The target is a bacterial MoaD/ThiS family protein, possibly one domain of it, and the binder is a nanobody; residues are numbered sequentially along each chain.

Target sequence: MNQSETITITYLNRNGGGFAERVDLVQGTTIGQFLNQRDISVEHFTIRIVRGSQGGFTPSSDEPLQEGDRLSCVPLKIEGAIQA
Starting binder, the first parent sequence: QVQLVESGGGSVQAGGSLRLSCAASGSTLRTYVVGWFRQAPGKEREGVAALFPEEGFTYYADSVKGRFTVSLDNAKNTVYLQMNSLKPEDTALYYCAAVDDLYGPLLKPSNYDYWGQGTQVTVSA

Here is the predicted structure of the unmutated complex.
Amino acid sequence: MNQSETITITYLNRNGGGFAERVDLVQGTTIGQFLNQRDISVEHFTIRIVRGSQGGFTPSSDEPLQEGDRLSCVPLKIEGAIQA
Amino acid sequence: QVQLVESGGGSVQAGGSLRLSCAASGSTLRTYVVGWFRQAPGKEREGVAALFPEEGFTYYADSVKGRFTVSLDNAKNTVYLQMNSLKPEDTALYYCAAVDDLYGPLLKPSNYDYWGQGTQVTVSA
């Protein structure tokens, strides 16, 4: 079997069981691929990445995950508390 | 490298409220994981709450759920622990802690690298 380079990320699942999951992924794995592998639907939440000191951002599905990323599912929340 | 200083501890009667502050310097807390811990005399240090400030993700120990709330003020680089409906069992030295990369249990003290010196909370019956 060929050795493939892997990255390690921290995954915070949306239900929060008091545990930050360490996940090893093949280098080049995108957000979309990760979500599909885990059968994660983002219908009710936003995906956030915290990467180093850059602060957080919401990635596109094509965004490659990187070593040390912190990936979380954040419930959708409308500022101001008014839903149409 | 972040330095943490807690404040806001004191004495209060049961049913009262206190707000603890954890002021950070050296680095912004925004991308850290921040935890609140406490240690009563003769007991092990236990996790109270965790906050992922940028994500807005929070987690609470069952013993404080519904009574305690964590929050961040980015402009002041300060995390707060709002403690309501305090009980004598909440009497402890309270610590804030931070880490930039957390793996495993969110309320495990050994997962946090940076610690304040603590602030005393005393709740009388």
């Amino acid at each position: 079997m060929n050795q493939s380079e892997t990255i390690t990320i921290t995954y915070l699942n949306r239900n929060g069981g008091g545990f930050a999951e360490r996940v090893d992924l093949v280098q080049g794995t995108t957000i979309g691929q990760f979500l599909n592998q885990r059968d994660i639907s983002v219908e009710h939440f936003t995906i956030r990445i915290v990467r180093g000191s850059q602060g957080g951002f919401t990635p596109s599905s094509d965004e490659p995950l990187q070593e040390g990323d912190r990936l979380s599912c954040v419930p959708l929340k409308i500022e101001g508390a008014i839903q149409a | 490298q972040v330095q943490l200083v807690e404040s806001g501890g004191g004495s209060v009667q049961a049913g009262g409220s206190l707000r603890l502050s954890c002021a950070a310097s050296g680095s912004t807390l925004r991308t850290y994981v921040v935890g609140w811990f406490r240690q009563a005399p003769g007991k092990e240090r236990e996790g109270v709450a965790a906050l992922f400030p940028e994500e807005g993700f929070t987690y609470y120990a069952d013993s404080v759920k519904g009574r305690f709330t964590v929050s961040l003020d980015n402009a002041k680089n300060t995390v707060y622990l709002q403690m309501n409906s305090l009980k004598p069992e909440d009497t402890a030295l309270y610590y804030c802690a931070a880490v930039d990369d957390l793996y495993g249990p969110l309320l495990k003290p050994s997962n946090y690298d940076y610690w304040g010196q603590g602030t005393q909370v005393t709740v009388s019956a």

Nothing here was measured: the structures are computed, and each change in binding reflects how a structure prediction model scores the variant's interface.

**Trial 1: V33A/E55M/G104R**

This trial combines three mutations. In the parent sequence, V33 (CDR1) only grazes target R70. E55 (CDR2) lies against target V50 and forms a salt bridge with target R70. G104 (CDR3) pairs backbone to backbone with target A20. The combination is strongly disfavored by the calculation, and the parent sequence stays. The model finds no dependable placement for the variant, so its new contacts can't be read. One likely factor is that M55 has no charge to offer target R70, though the three effects can't be separated.

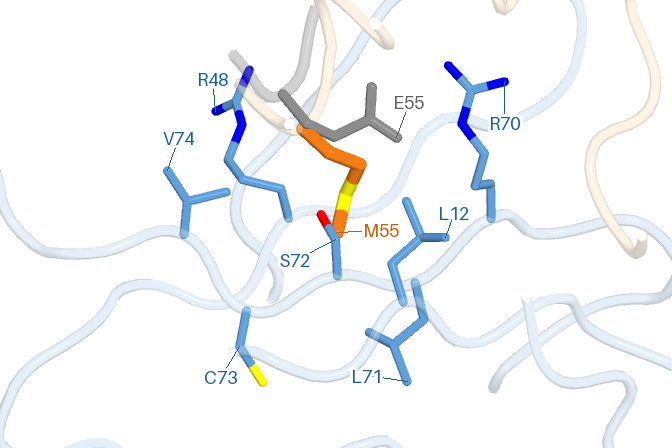
E55M laid onto the parent pose, old side chain gray and new one orange, with target residues including R48, R70 and S72 in blue. Each close-up shows one of several predicted models, with close polar atoms joined by dashes; the text follows the consensus of the predictions, so the two can differ.

**Trial 2: R30K/F57I/Y59N**

R30 (CDR1) passes near target S53, Q54 and G55, while F57 (CDR2) lightly touches target N13. Y59 (CDR2) rests on target G17 and G18. The predicted effect is neutral, and the parent sequence is kept. I57 now sits against target L12 and V74, K30 has no lasting contact, and N59 makes only light contact with target G16, G17 and G18. Perhaps the nonpolar contact gained at 57 offsets what the smaller N59 gives up.

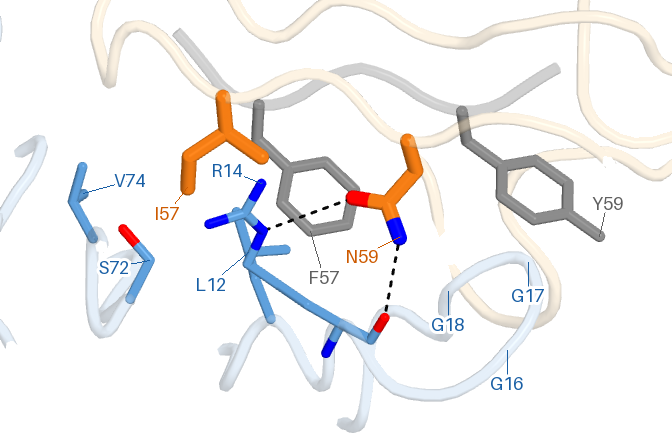
Y59N and F57I beside target L12, G17, G18 and V74.

**Trial 3: F52E**

F52 (CDR2) lies across target L12 and R70. Replacing it with glutamate is disfavored by the calculation, so the parent sequence carries on. No reliable arrangement of the complex emerges. An acid could in principle suit target R70, but a charged side chain is probably a poor match for nonpolar L12.

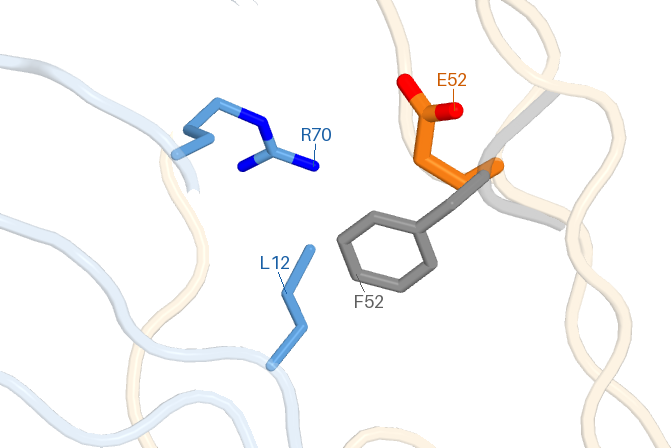
F52E with target L12 and R70.

**Trial 4: F52I/L106V**

Here F52, which covers target L12 and R70, changes together with L106 (CDR3). L106 contacts target G18, F19 and A20, and its backbone pairs with that of G18. The predicted effect is strongly negative, and the parent sequence is unchanged. The model can't place this variant with confidence. Both replacements are nonpolar but smaller, so lost contact area is a plausible cause; the trial doesn't show which position matters more.

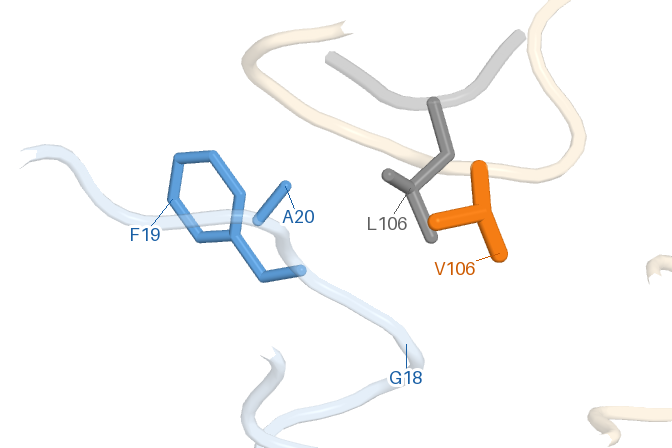
L106V with target G18, F19 and A20.

**Trial 5: L102P**

L102 (CDR3) makes slight contact with target T10 and A20. With proline in its place, the calculation sees essentially no difference, and the parent sequence remains. P102 rests on target A20 and R70, and its backbone hydrogen-bonds to target R22. Meanwhile, the neighboring L106 loses its contact with A20. The gains and the loss may roughly cancel.

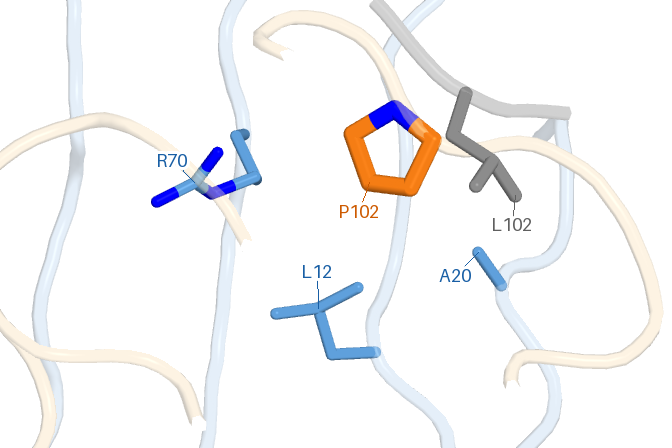
L102P with target L12, A20 and R70.

**Trial 6: F52Y/L102Y**

Two tyrosines enter at once: one replaces F52, which covers target L12 and R70, and the other replaces L102, which has only slight contact with target T10 and A20. The pair is disfavored by the calculation and isn't carried forward. The predicted complex is too uncertain to give new contacts. Y52 keeps the aromatic ring but adds a polar hydroxyl, which may fit less well near L12; a problem at 102 is equally possible.

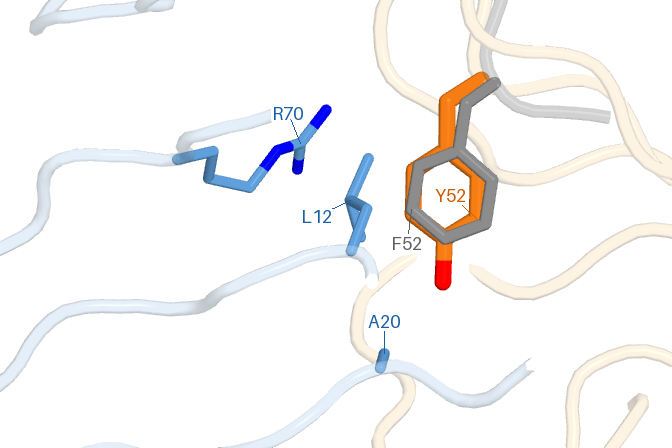
F52Y with target L12, A20 and R70.

**Trial 7: E55K**

E55 lies against target V50 and forms a salt bridge with target R70. This single mutation reverses its charge. The predicted effect is strongly negative, and the parent sequence stands. The model no longer settles on a trustworthy complex. Lysine and R70 are both positive, so repulsion probably replaces the attraction.

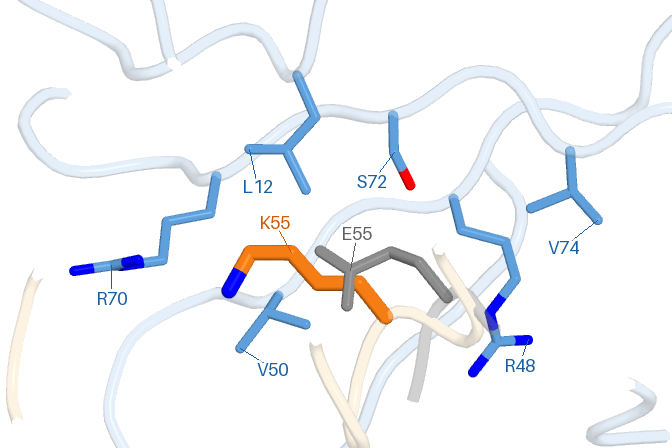
E55K with target residues including R48, V50, R70 and S72.

**Trial 8: E55D/Y103W**

E55 again starts with its salt bridge to target R70 and its contact with V50, while Y103 (CDR3) rests on target R22. This pair is favored by the calculation and becomes the new parent sequence. D55 keeps the salt bridge with R70 and adds a hydrogen bond to target S72, and W103 still covers R22. Elsewhere, F57 reaches target L12, but T31 loses its contact with V50 and its backbone hydrogen bond to R70. Keeping the negative charge at 55 probably helps, though the trial doesn't separate the two mutations.

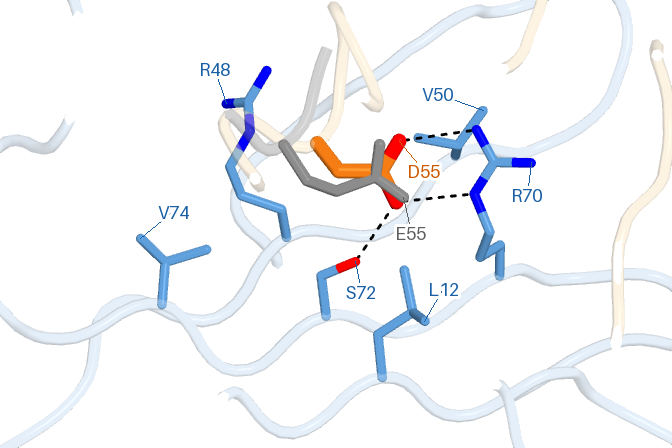
E55D with target residues including V50, R70 and S72.

**Trial 9: F52H/Y59H/L106V**

Three contact residues change together. F52 covers target L12 and R70, Y59 rests on G17 and G18, and L106 contacts G18, F19 and A20 while pairing with the G18 backbone. The combination is strongly disfavored by the calculation, leaving the parent sequence as it was. The variant has no well-defined predicted pose. H52 is more polar than phenylalanine and may suit L12 less, but the loss can't be assigned to any one position.

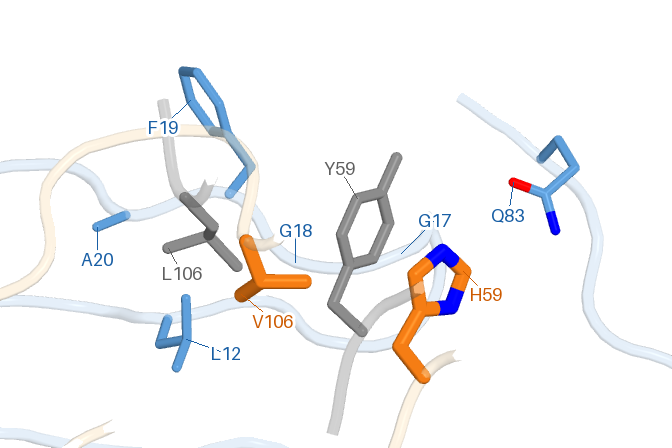
L106V and Y59H with target residues including G17, G18, F19 and A20.

**Trial 10: E54Q/D100N/W103E**

E54 (CDR2) touches target V50 and G55, its side chain hydrogen-bonds to the backbone of G56, and its own backbone bonds to R48. D100 (CDR3) has no lasting contact, and W103 lies on target R22. The predicted effect is strongly positive, so this variant becomes the parent sequence. Q54 stays on V50, its side chain hydrogen-bonds to the backbone of target S53 and Q54, and its backbone pairs with that of G56. N100 still touches nothing steadily. E103 remains on R22, where opposite charges may help, but the three contributions aren't isolated.

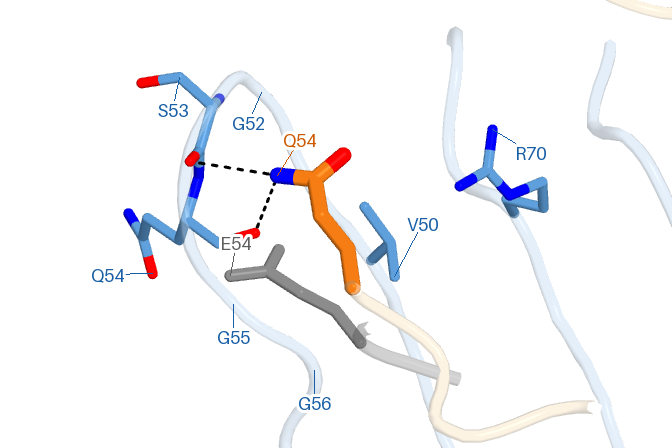
E54Q with target residues including V50, S53, Q54 and G56.

**Trial 11: P105K/L106P**

P105 (CDR3) brushes target G18 and F19. Next to it, L106 contacts G18, F19 and A20 and pairs with the G18 backbone. Changing both is strongly disfavored by the calculation, and the parent sequence holds. No firm pose is predicted. Proline lacks the backbone N–H of other residues, so P106 may disturb the pairing with G18, although K105 could also contribute.

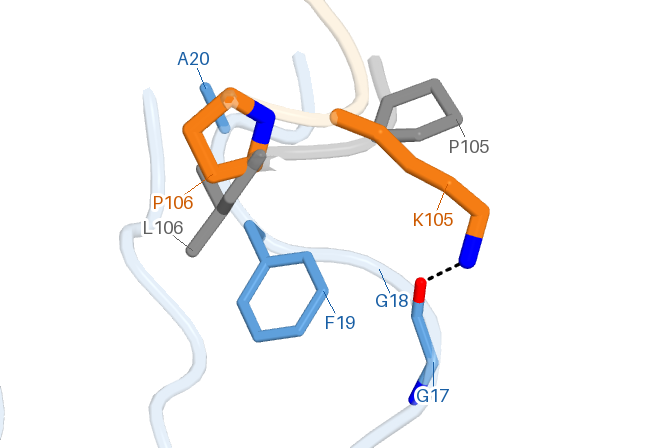
L106P and P105K with target G17, G18, F19 and A20.

**Trial 12: G104T**

G104 has no side chain and pairs backbone to backbone with target A20. Threonine at this position has a strongly negative predicted effect, so the parent sequence is retained. The modelled complex loses its definition. The likely reason is size: a side chain may not fit where the two backbones run so close.

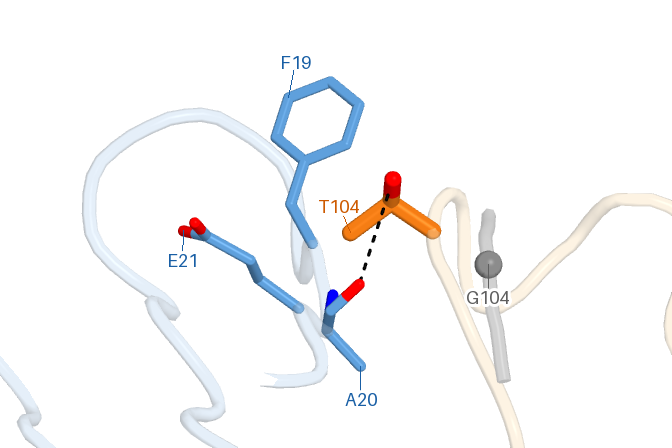
G104T with target F19, A20 and E21.

**Trial 13: L106F**

L106 contacts target G18, F19 and A20, with its backbone paired to G18. Phenylalanine here is favored by the calculation and gives a new parent sequence. F106 keeps all of those contacts and the backbone pairing, and it also reaches target L12 and N13. Its larger nonpolar ring probably covers more of the surface.

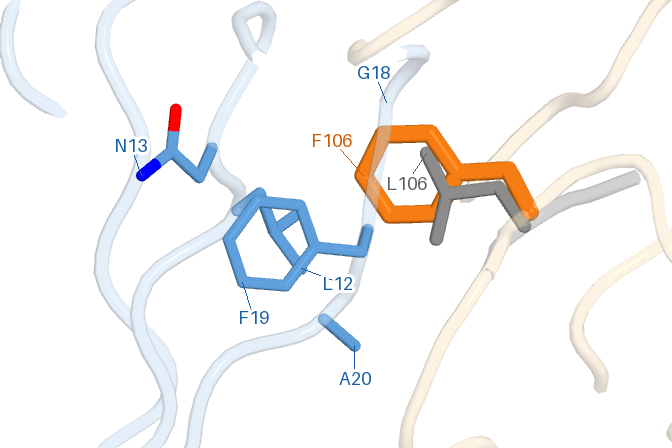
L106F with target L12, N13, G18, F19 and A20.

**Trial 14: F57L/Y59S/L102M**

In the current parent sequence, F57 contacts target L12, R14 and S72. Y59 touches R14, G17 and G18, and its side chain hydrogen-bonds to the backbone of both glycines. L102 only skims A20 and R22. The triple change is disfavored by the calculation and is set aside. L57 loses S72, and S59 keeps only the bond to G17. M102 does gain contact with A20 and a backbone hydrogen bond to R22. The smaller side chains at 57 and 59 may cover too little, but their effects are not separated.

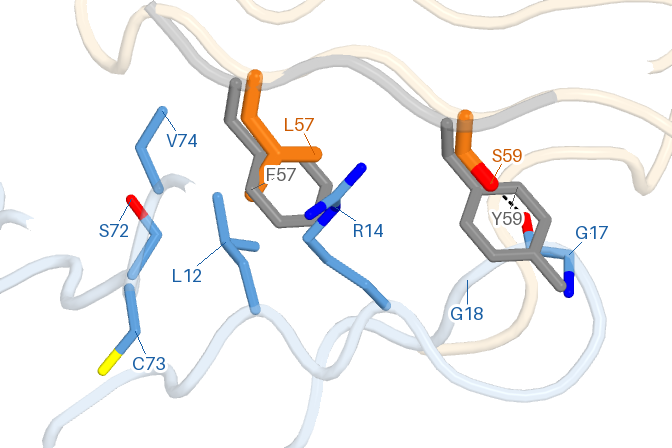
F57L and Y59S with target residues including L12, R14, G17, G18 and S72.

**Trial 15: L102R/F106M**

L102 sits lightly near target A20 and R22. F106 spans L12, N13, G18, F19 and A20 and pairs with the G18 backbone. Together, these mutations have a strongly negative predicted effect, and the parent sequence persists. The model offers no credible placement. R102 would bring a positive charge near R22, a possible source of repulsion, though losing the ring at 106 could matter as much.

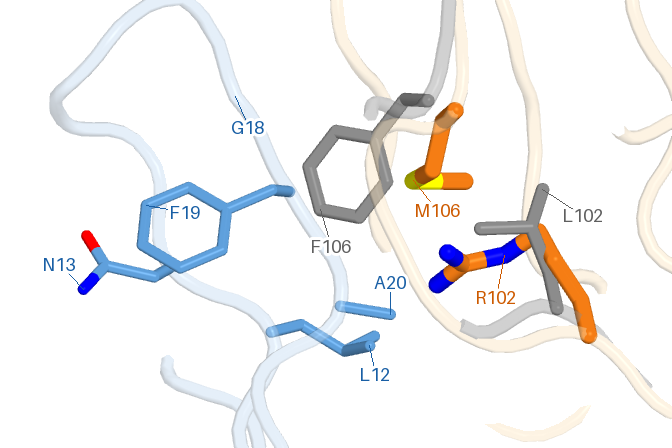
F106M and L102R laid onto the parent pose, with target L12, N13, G18, F19 and A20.

**Trial 16: F57V**

F57 touches target L12, R14 and S72. Valine, tested alone, is disfavored by the calculation, so F57 stays in the parent sequence. V57 still meets L12 and R14 but not S72. Nearby, F52 loses R70, Y59 loses R14, and T58 loses its backbone hydrogen bond to R14, while P105 gains F19. The smaller side chain probably supports this region less well.

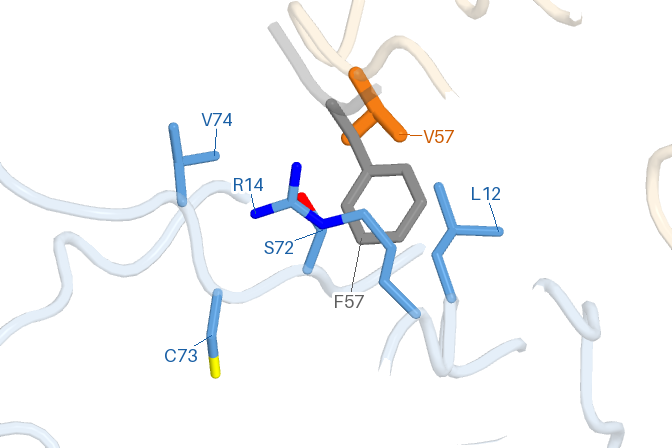
F57V with target residues including L12, R14 and S72.

**Trial 17: F52L**

F52 lies on target L12 and R70. The single change to leucine has a negative predicted effect, and the parent sequence is maintained. L52 keeps L12 but not R70. The predicted pose also shifts, and Q54 loses its contact with V50 and its hydrogen bonds to target Q54 and G56. Leucine is nonpolar too, so the missing aromatic ring is a reasonable suspect.

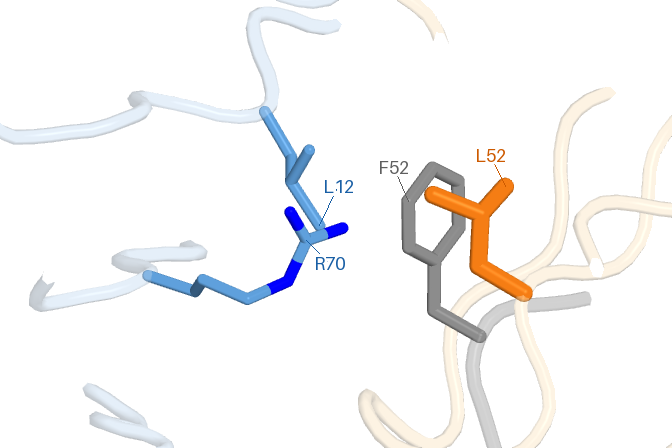
F52L with target L12 and R70.

**Trial 18: F57S/E103D**

F57 contacts target L12, R14 and S72, while E103 rests on R22 and forms a salt bridge with it. This pair is strongly disfavored by the calculation, and the parent sequence survives intact. S57 hydrogen-bonds to R14 but loses its other contacts, and D103 touches R22 without the salt bridge. F52 also loses R70, and F106 loses N13. Serine's small, polar side chain probably can't replace the phenylalanine surface, but D103 may share the blame.

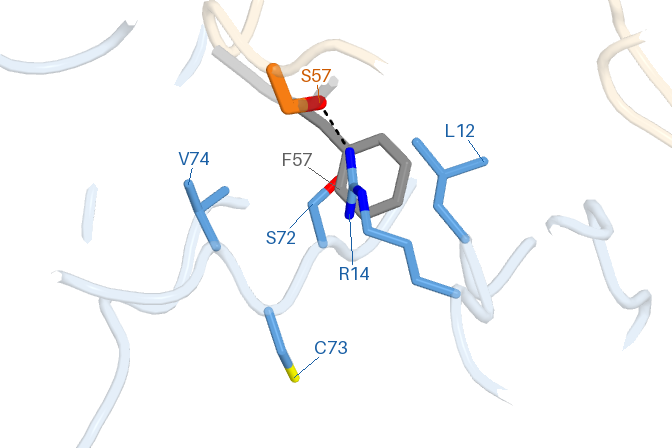
F57S with target residues including L12, R14 and S72.

**Trial 19: R30D/F106Y**

R30 passes close to target S53 and G55, and F106 spans L12, N13, G18, F19 and A20. The double change is disfavored by the calculation, so the parent sequence is not replaced. Y106 keeps every F106 contact, and its side chain adds hydrogen bonds to the backbone of N13 and F19. D30 has no lasting contact, and Q54 loses its bond to the backbone of target Q54. These contacts don't clearly explain the loss.

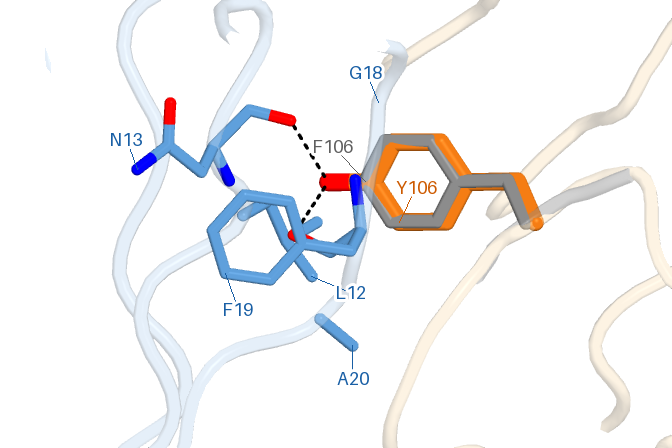
F106Y with target L12, N13, G18, F19 and A20.

**The best design and what the target wants**

The best design carries E54Q, E55D, D100N, Y103E and L106F relative to the start, and the calculation strongly favors it over that sequence.

Best binder sequence: QVQLVESGGGSVQAGGSLRLSCAASGSTLRTYVVGWFRQAPGKEREGVAALFPQDGFTYYADSVKGRFTVSLDNAKNTVYLQMNSLKPEDTALYYCAAVNDLEGPFLKPSNYDYWGQGTQVTVSA

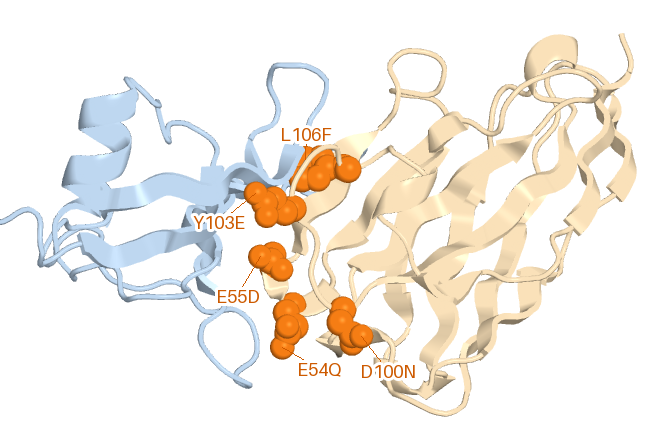
The whole complex, target pale blue and binder pale orange, with the side chains that differ from the start as orange spheres.

The predictions favor a nonpolar, aromatic surface flanked by well-placed negative charge. Position 52 wants phenylalanine over target L12 and R70: glutamate and leucine each fail alone, and isoleucine, tyrosine and histidine fare badly in combinations. Position 57 favors phenylalanine in the improved design, where valine alone is worse; isoleucine was neutral earlier, as part of a triple change. At 106, phenylalanine is the clearest gain, reaching from L12 to A20. Valine, proline, methionine and tyrosine there all appear in losing combinations.

Position 55 needs an acid facing target R70. Lysine is clearly harmful, and aspartate is part of a favored pair. Glutamate at 103 suits target R22, and glutamine at 54 bonds well along target residues 53 to 56, but both arrived in the same favored trial, so their separate value is unknown.

Position 104 should stay glycine, since even threonine is predicted to be very costly beside A20. Tyrosine at 59 contacts G17 and G18 well, though its replacements were never tested alone. Position 102 tolerates proline, at least in the starting design. Overall, the predictions advise against positive charge near R70, side chains at 104, and trading the aromatic residues at 52, 57 and 106 for smaller or more polar ones.